Interviewer: Our target is an ABM domain-containing protein, possibly just one domain of it. Which part does the binder, a 69-residue minibinder, cover? The starting sequences are these.
Target: MIAVLFEAFPAEGKWDEYLDIAAELRPELSKLPGFIAIERFQSLTNPKKVLSLSFWQDESAISQWRAMEKHRIAQKQGRESVFEHYRLRVASVLRDYGMTEREQAPLDSQVIHNEQH
Starting binder: SLSEENRKELVAELKELVEEFIKNGFPKEVAESAFDTLIKFAEKHPSVKRDLIVEAATIFFTEAAAASQ

Predicted starting complex, target first:
Amino acid sequence: MIAVLFEAFPAEGKWDEYLDIAAELRPELSKLPGFIAIERFQSLTNPKKVLSLSFWQDESAISQWRAMEKHRIAQKQGRESVFEHYRLRVASVLRDYGMTEREQAPLDSQVIHNEQH
Amino acid sequence: SLSEENRKELVAELKELVEEFIKNGFPKEVAESAFDTLIKFAEKHPSVKRDLIVEAATIFFTEAAAASQ
């Protein structure tokens, strides 16, 4: 599973309109192969910063898409940036577990509890 | 509603963006569906600036293309 982390600083006064457009485009994400979920968060310590967090099944076309993305980024830098600043991270999710979904929890993460006698 | 001139300019800018991503391997059907969605949004929301719609489209394509890498 791949996580995409997009940190951005939207232009002042445009945030609500951007979110409306993003909501209209949300169904288009579901049409892309391997899309799982997306959610957007506002930073508590810097309210002008947004994180877009999305999850995808894999990177099945890694070599070709990476080469094309690198080329597009260089061309895009010759055009005006869409945000004041953004940063994109693509990460492999090594473990995916929760309070009740324990199948992928590391074995050495078992909590040794004090037993009540 | 959008003026004819503003719609024509938006269509030209979005078409250029969509064609760039399709040429670089973005799924054509999804790119064209996103294009149609954005034109319809602009027609329903004429007060939304053209630059912001193009910004949102660029983010959509960039974020989705990164996931496909």

Designer: It covers a mostly helical face. Target residues Asp20, Ile21, Glu24, Leu25, Glu28 and Leu29 mix acids with greasy side chains, Leu32 and Trp65 sit in loops, and Phe6 and Trp56 lie on strands. The binder's helix 2 offers Val30 and Phe41, its helix 3 offers Leu52, Ile59 and Phe60, and the loop between helices 1 and 2 offers Phe26. Every structure and verdict here is computed, not measured, so real binding remains unknown.

Interviewer: Round 1 is Phe41Tyr/Lys44Arg/Thr62Glu. Does it push predicted affinity up or down?

Designer: Up, by prediction, so all three edits join the reference. On helix 2, Tyr41 keeps Phe41's packing on the target's Asp20, Ile21 and Glu24 and adds a hydrogen bond to Asp20. Lys44 had no steady contact; Arg44 forms a salt bridge with target Glu24. On helix 3, Thr62 only grazed target Glu69, while Glu62 packs on Trp65 and Met68 and pairs with Arg72. The added polar and charged contacts plausibly help, but their shares can't be separated.

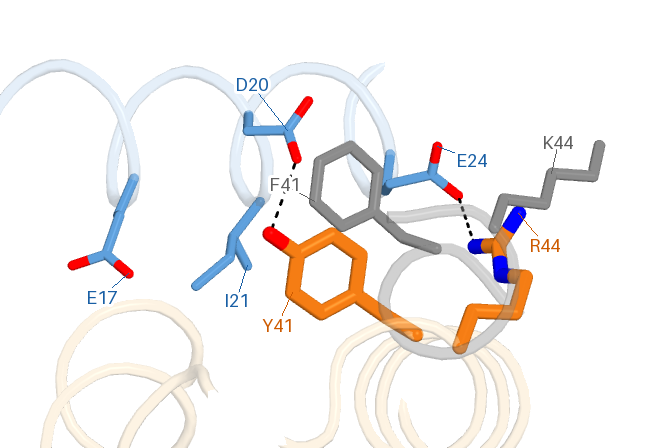
Phe41Tyr and Lys44Arg near target Asp20, Ile21 and Glu24, with old side chains gray, new ones orange and target residues blue. Here and below, any dashes link polar atoms that lie close in one sampled model; the text goes by what most predictions agree on, which may be fewer bonds.

Interviewer: Round 2 is Tyr41Arg/Val48Trp/Val54His. Should this variant bind worse than the reference?

Designer: Yes, far worse by prediction. Tyr41 has the contacts just described. Val48, in the loop before helix 3, merely brushes target Glu17 and Ile21, and Val54 on helix 3 brushes Gln75. The model finds no dependable arrangement for the variant, so its new contacts can't be read. Arg41 should suit the nearby acids by charge, so charge alone doesn't explain the drop.

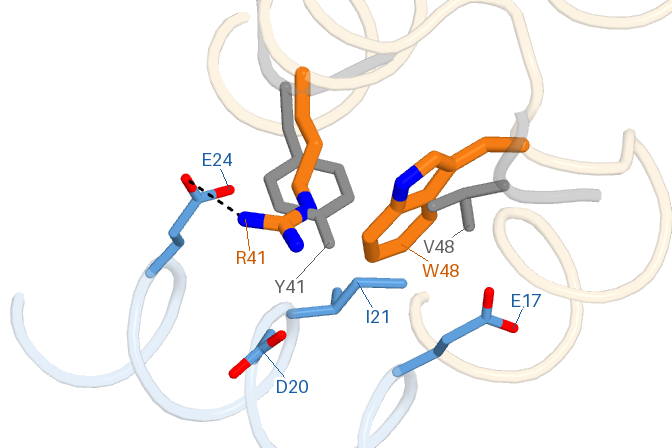
Tyr41Arg and Val48Trp, with target Glu17, Asp20, Ile21 and Glu24.

Interviewer: Your verdict on round 3, Phe26Trp/Arg44Trp/Ala65Asn: a help, a hindrance or neither?

Designer: A large hindrance, the model predicts. Phe26 packs on target Leu32 and Ile62; Trp26 keeps only Leu32. Trp44 loses Arg44's salt bridge with Glu24 and finds nothing steady. On helix 3, Ala65 touches target Ile62, whereas Asn65 touches Met68. Less greasy contact around Ile62 may contribute, though no single edit can be blamed.

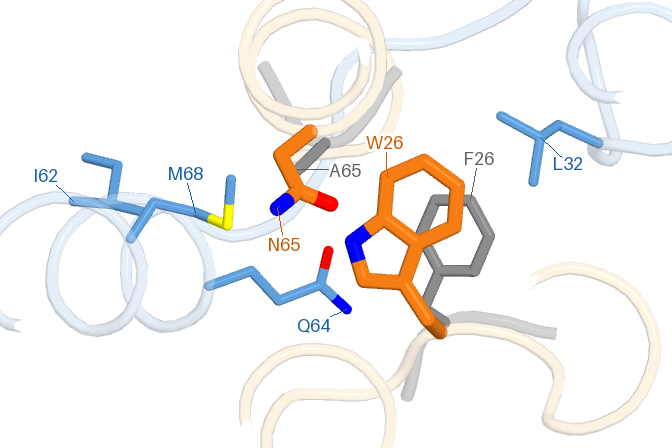
Phe26Trp and Ala65Asn, with target Leu32, Ile62 and Met68.

Interviewer: Round 4 is Val30Ala/Ile59Val/Glu62Gln. Does it retain, exceed or fall short of the reference's binding?

Designer: It's predicted to fall short. Ala30 holds on to target Leu32 but drops Glu28 and Lys31. Val59 keeps Phe6 and Phe83 but loses Tyr18. Gln62 still packs on Met68, without Trp65 or the salt bridge to Arg72. Smaller side chains and a missing charge probably weaken the fit together.

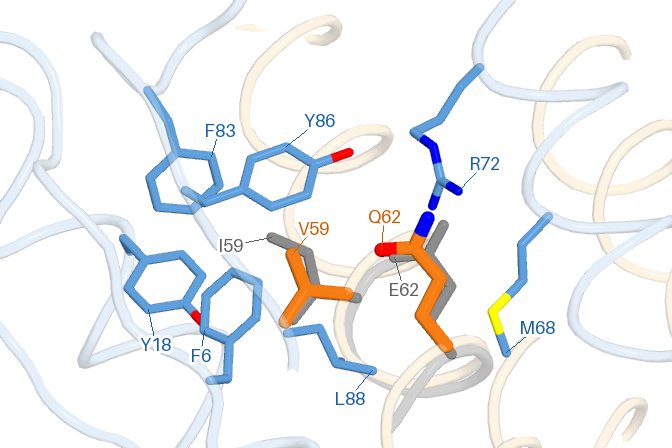
Ile59Val and Glu62Gln, with target Phe6, Tyr18, Met68 and Arg72.

Interviewer: Does round 5, Glu62His/Ala65Leu/Ser68Gln, damage the interface?

Designer: Yes, binding likely suffers. His62 packs on target Glu69 and Arg72 but loses the salt bridge. Leu65 trades Ile62 for Trp65. Near the end of helix 3, Ser68 hydrogen-bonds to the backbone of target Ile62; Gln68 bonds to that of Pro33 instead. Losing the negative charge opposite Arg72 is a likely contributor, not a proven one.

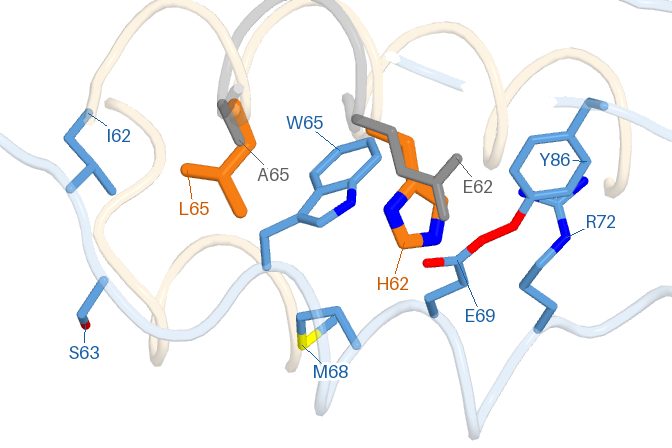
Glu62His and Ala65Leu, with target Ile62, Trp65, Glu69 and Arg72.

Interviewer: Predict the consequence of round 6, Phe21Tyr/Phe26Leu/Leu52Ile.

Designer: Probably much weaker engagement. Tyr21, on helix 1, still packs on target Met68. Leu26 barely reaches Leu32 and misses Ile62, both of which Phe26 covers. At the start of helix 3, Ile52 keeps Glu17 and Val82 but swaps Ile21 for Lys14. The smaller, non-aromatic side chain at 26 may be part of the cost.

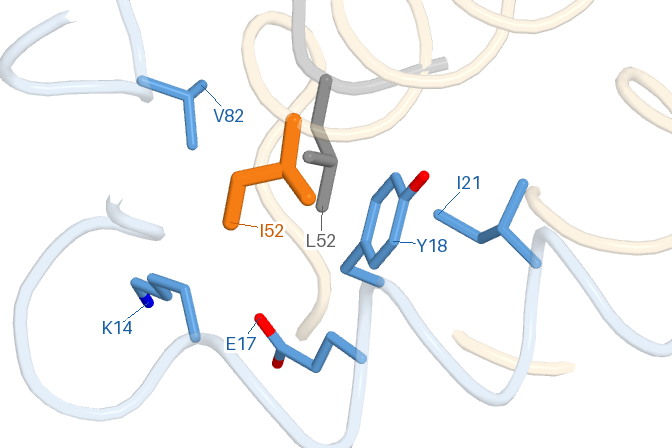
Leu52Ile, with target Lys14, Glu17, Ile21 and Val82.

Interviewer: Round 7 is Pro27Trp/Ala66Trp. Up or down?

Designer: Down, by prediction. Beside Phe26, Pro27 packs on target Leu32 and Ile62; Trp27 touches only Pro33. On helix 3, Trp66 keeps Ala66's contact with Val4 and adds Val90. Extra bulk evidently doesn't guarantee a better fit, and the pair can't be untangled.

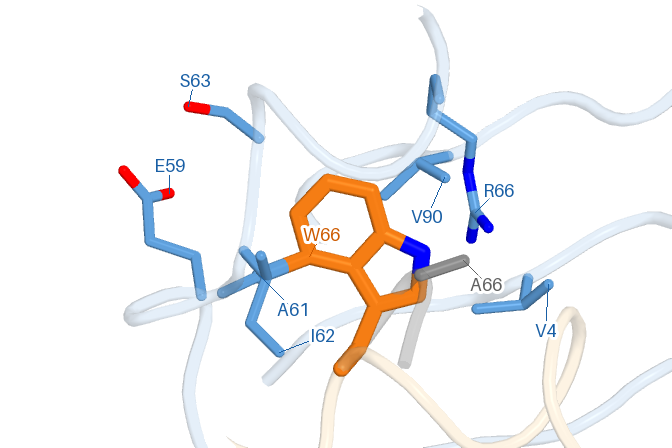
Ala66Trp, with target Val4, Ile62, Arg66 and Val90.

Interviewer: Round 8 is Tyr41Phe/Ala64Leu. Would you expect it to bind worse than the reference?

Designer: Yes, far worse by prediction. Phe41 packs on the same target residues as Tyr41 but lacks the hydrogen bond to Asp20. On helix 3, Leu64 keeps Trp56 and gains Leu29 and Leu32, yet the binder's Leu52 loses Ile21 and Val82. The missing hydroxyl fits the result, but Leu64 may share the blame.

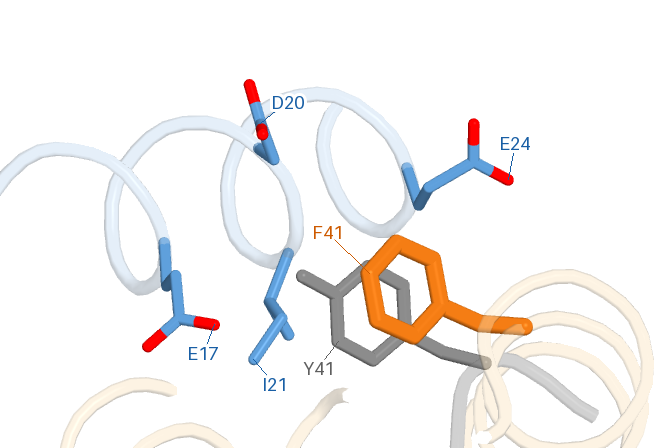
Tyr41Phe, with target Asp20, Ile21 and Glu24.

Interviewer: And round 9, Leu17Tyr/Ala34Leu/Glu62Lys: help, hindrance or neither?

Designer: A severe hindrance, as modelled. Leu17 on helix 1 and Ala34 on helix 2 make only glancing contacts, with target His71 and with Leu25 and Glu28 respectively. Glu62 is the one with a salt bridge, to Arg72. The variant's placement is too uncertain to read, but Lys62 would bring positive charge towards positive Arg72, a plausible problem.

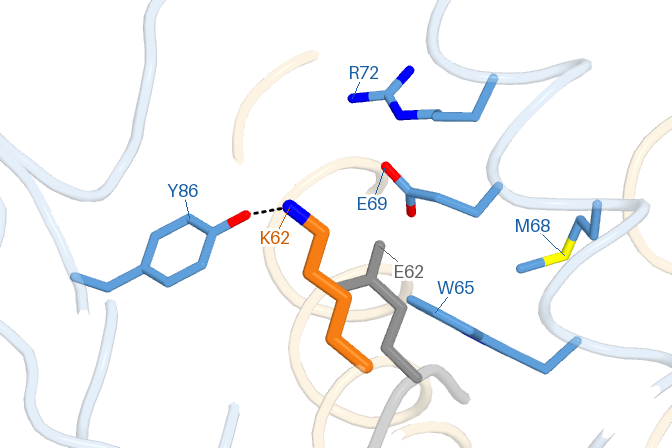
Glu62Lys, with target Trp65, Met68, Glu69 and Arg72.

Interviewer: Round 10 is Arg44Lys/Lys49Glu/Asp51Asn. Retains, exceeds or falls short?

Designer: It retains the predicted binding, so the reference stays put. That's instructive, because three salt bridges to the target vanish: Arg44 with Glu24, Lys49 in the loop before helix 3 with Glu80, and Asp51 at that helix's start with Arg79. Lys44 and Glu49 find nothing steady, and Asn51 only skims Glu80. These charge pairs probably add little overall.

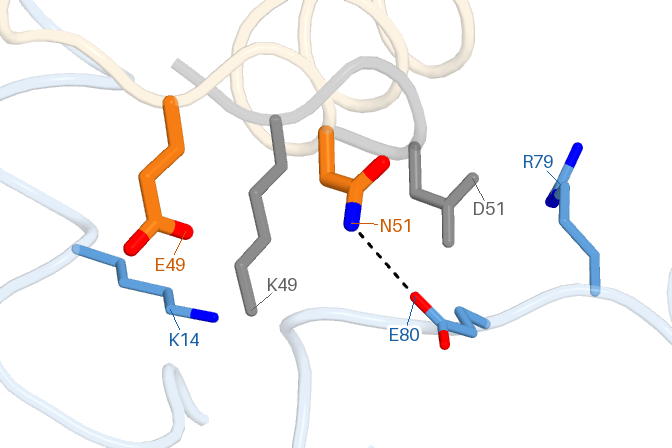
Lys49Glu and Asp51Asn, with target Lys14, Arg79 and Glu80.

Interviewer: Does round 11, Phe26Asn/Phe60Tyr, damage the interface?

Designer: Yes, and the predicted loss is large. Phe26 packs on target Leu32 and Ile62, and Phe60, on helix 3, on Leu25, Glu28 and Leu29. The variant has no trustworthy modelled placement. Polar Asn26 would suit greasy Leu32 poorly, though that's only an inference.

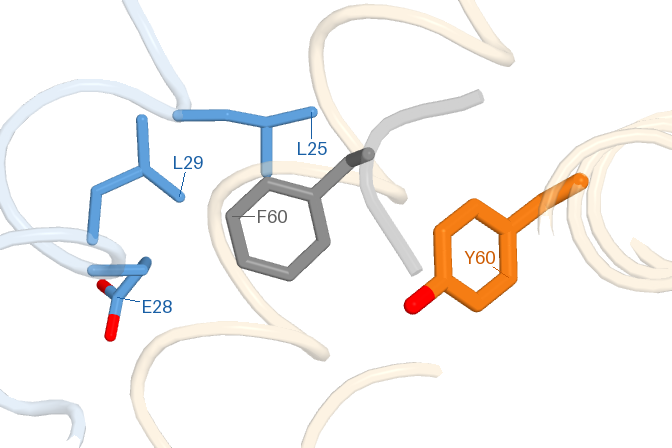
Phe60Tyr laid onto the earlier design's pose, with target Leu25, Glu28 and Leu29.

Interviewer: Predict round 12, Glu13Lys/Glu55Arg/Phe60Tyr.

Designer: Probably weaker engagement. Lys13, on helix 1, loses Glu13's salt bridge with target Arg79. On helix 3, Arg55 loses the salt bridge with Arg72 and the hydrogen bond to Ser81, but keeps Val82 and gains Ala11. Tyr60 keeps all of Phe60's packing and adds a hydrogen bond to the backbone of Glu28. The binder also shifts. Swapping acids for positive charges near target arginines is a likely drawback.

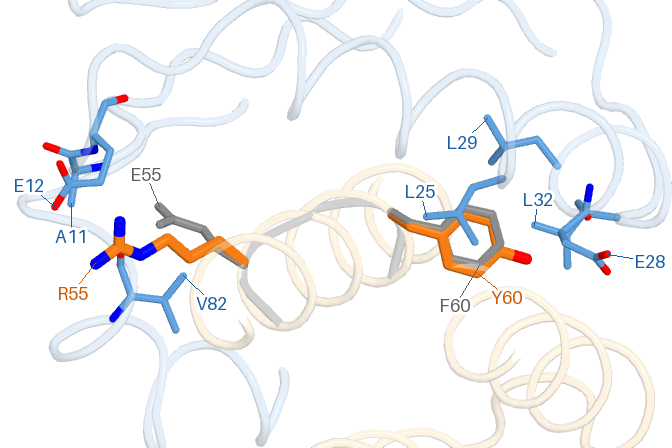
Glu55Arg and Phe60Tyr, the old binder laid onto the new pose, with target Ala11, Leu25, Glu28 and Val82.

Interviewer: Round 13 is Ala34Val/Leu52Phe. Up or down?

Designer: Up, by prediction, and both edits are carried forward. Val34 packs on target Leu25 and Glu28, which Ala34 only grazed. Phe52 keeps Leu52's contacts with Glu17, Ile21 and Val82 and adds Lys14 and Tyr18. Larger greasy side chains probably fill this surface better, even though binder Glu55 loses hydrogen bonds to Ser81 and Val82's backbone.

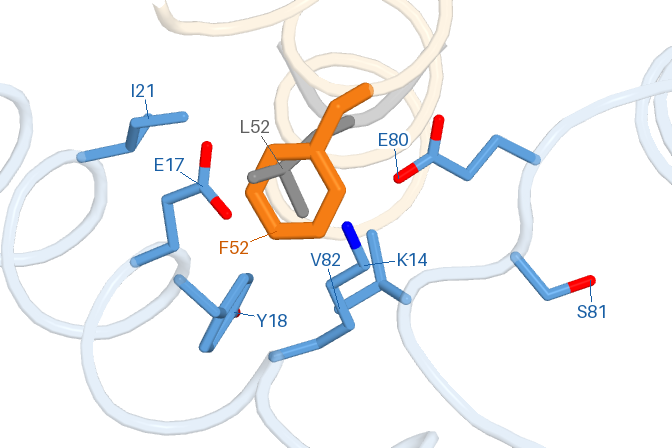
Leu52Phe, with target Lys14, Tyr18, Ile21 and Val82.

Interviewer: Round 14 is Thr58Glu/Glu63Ile, both on helix 3. Worse than the reference?

Designer: Yes, worse by prediction. Glu58 exchanges Thr58's hydrogen bond to target Gln75 for a salt bridge with Arg79. Ile63 still packs on Phe6 but gives up Glu63's salt bridge with Arg40 and hydrogen bond to Ser52. Meanwhile binder Phe52 loses Tyr18 and Ile21, and that reduced greasy contact may explain the drop.

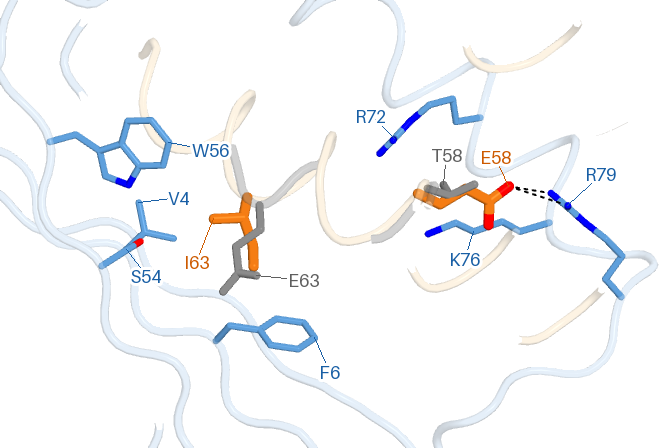
Thr58Glu and Glu63Ile, with target Phe6, Lys76 and Arg79.

Interviewer: Your verdict on round 15, Val34Asn/Tyr41His?

Designer: A major hindrance, the model predicts. Val34 packs on target Leu25 and Glu28, and Tyr41 on Asp20, Ile21 and Glu24. No reliable arrangement emerges for the variant, so what replaces those contacts is unknown. Polar Asn34 seems a poor match for Leu25, but His41 could be equally responsible.

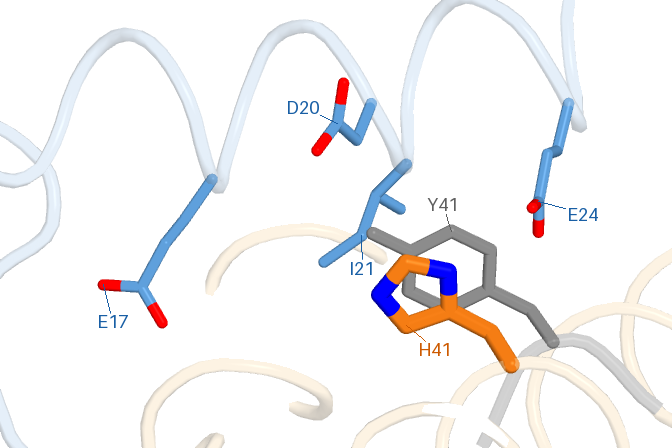
Tyr41His, with target Asp20, Ile21 and Glu24.

Interviewer: Does round 16, Phe26Ile/Pro27Asp/Glu62Asp, retain, exceed or fall short?

Designer: It falls short, by prediction. Ile26 leaves target Leu32 for Trp65, and Asp27 loses Pro27's contact with Leu32 and gains nothing steady. Asp62 keeps the salt bridge with Arg72 but loses the packing there and a hydrogen bond to Tyr86. The binder shifts, and its Val30 lets go of Glu28 and Leu32. A charged Asp27 is probably a poor partner for greasy Leu32.

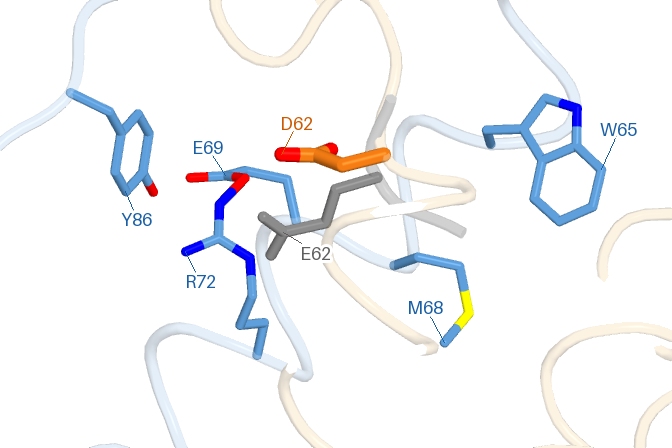
Glu62Asp, with target Trp65, Met68, Arg72 and Tyr86.

Interviewer: Round 17 is Glu55Gly/Thr58Glu/Glu63Ile. Does it damage the interface?

Designer: No, it likely benefits binding, and all three edits enter the reference. Gly55 only skims target Gly78, Arg79 and Val82, where Glu55 packed on Val82. Glu58 pairs with and packs on Arg79 and hydrogen-bonds to its backbone. Ile63 keeps Phe6 but again gives up Arg40 and Ser52. Round 14 tried the other two edits on the same reference and fell short, so adding Glu55Gly turns the prediction around. Its small size may allow the shift seen in the binder, which now brings Leu38 onto Ile21.

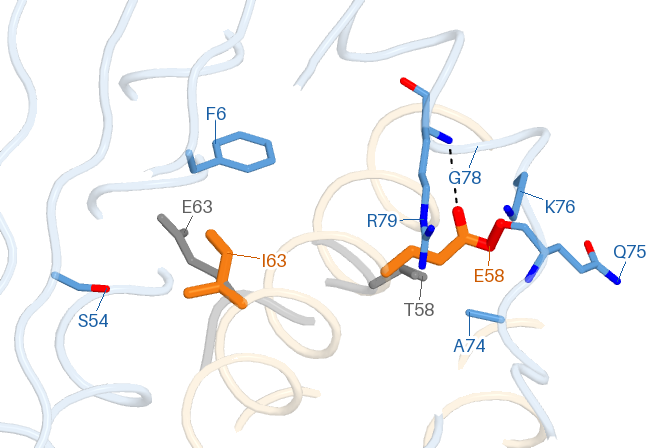
Thr58Glu and Glu63Ile, with target Phe6, Gly78 and Arg79.

Interviewer: Predict round 18, Asp51Thr/Phe52His/Ile59Trp.

Designer: Probably far weaker engagement. Thr51, like Asp51, makes only slight contact. His52 keeps target Lys14 and Val82 and hydrogen-bonds to Glu17, but loses Tyr18, Ile21 and Ser81. Trp59 keeps Phe6 and gains Tyr18 and Ala22 while losing Arg79, Phe83 and Tyr86. The smaller, more polar His52 is a plausible weak spot, though not an isolated one.

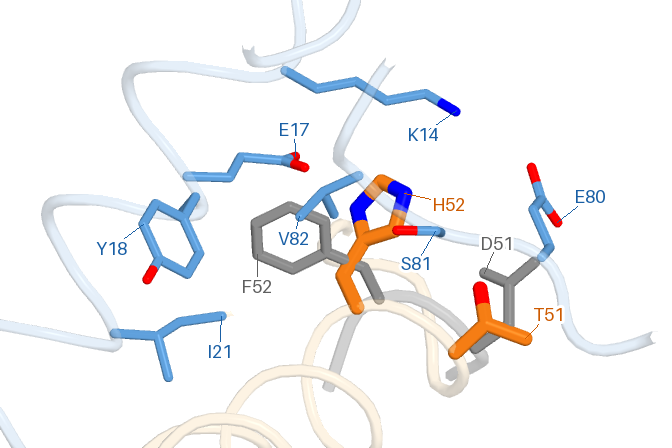
Asp51Thr and Phe52His, with target Lys14, Glu17, Ile21 and Val82.

Interviewer: Round 19 is Val34Ala/Val48Thr/Glu58Thr. Up or down?

Designer: Down, by prediction. Ala34 only grazes target Leu25 and Glu28, where Val34 packs on Glu28. Thr48 gains a hydrogen bond to Glu17. Thr58 still packs on Arg79 and reaches Gln75, but loses Glu58's salt bridge and backbone hydrogen bond. Losing that charge pairing probably outweighs the gain at 48.

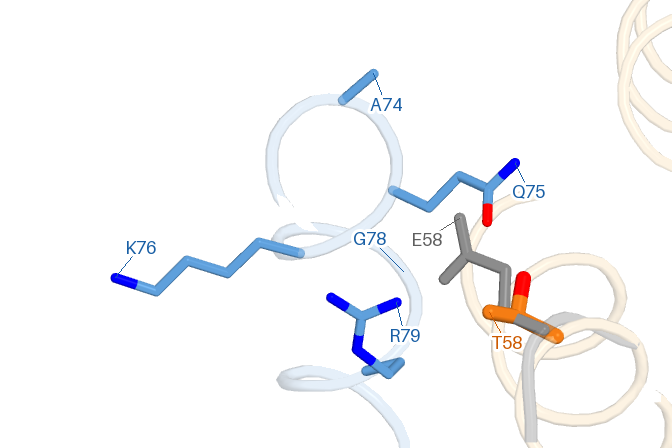
Glu58Thr, with target Gln75, Lys76 and Arg79.

Interviewer: Which design finishes on top?

Designer: The one from round 17, predicted to be far better than the start. It combines Ala34Val, Phe41Tyr, Lys44Arg, Leu52Phe, Glu55Gly, Thr58Glu, Thr62Glu and Glu63Ile.
Final binder: SLSEENRKELVAELKELVEEFIKNGFPKEVAESVFDTLIKYAERHPSVKRDFIVGAAEIFFEIAAAASQ

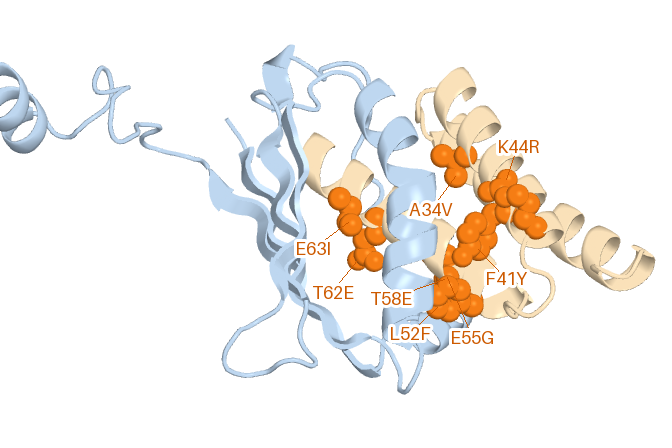
The whole final complex, target pale blue and binder pale orange, with side chains that differ from the start as orange spheres.

Interviewer: So what does this target want from a binder?

Designer: The predictions favor greasy side chains, often aromatic, along its helical face, with acids facing its arginines. Position 52 wants a broad aromatic: Phe52 came in with a gain, while Ile and His sat in losing sets. Tyr suits 41, beside Asp20 and Ile21; Arg, Phe and His all appeared in large losses. Phe26 should stay, since Trp, Leu, Asn and Ile all accompanied losses, and Pro27 looks worth keeping beside it. Val fits 34 better than Ala, Asn or Leu seem to.

Position 62 wants Glu: Gln, His, Lys and even the shorter Asp came with losses. Glu58 pairs with Arg79, but it and Ile63 paid off only alongside Gly55. Phe60 is safest left alone, although Tyr60 kept its contacts in one losing set.

Avoid polar residues against Leu32 and positive charge near Arg72 and Arg79, and don't count on bulk or one more salt bridge: losing those at 44, 49 and 51 together changed little. Most edits came in groups, so apart from the Glu55Gly comparison, these are leanings rather than proofs.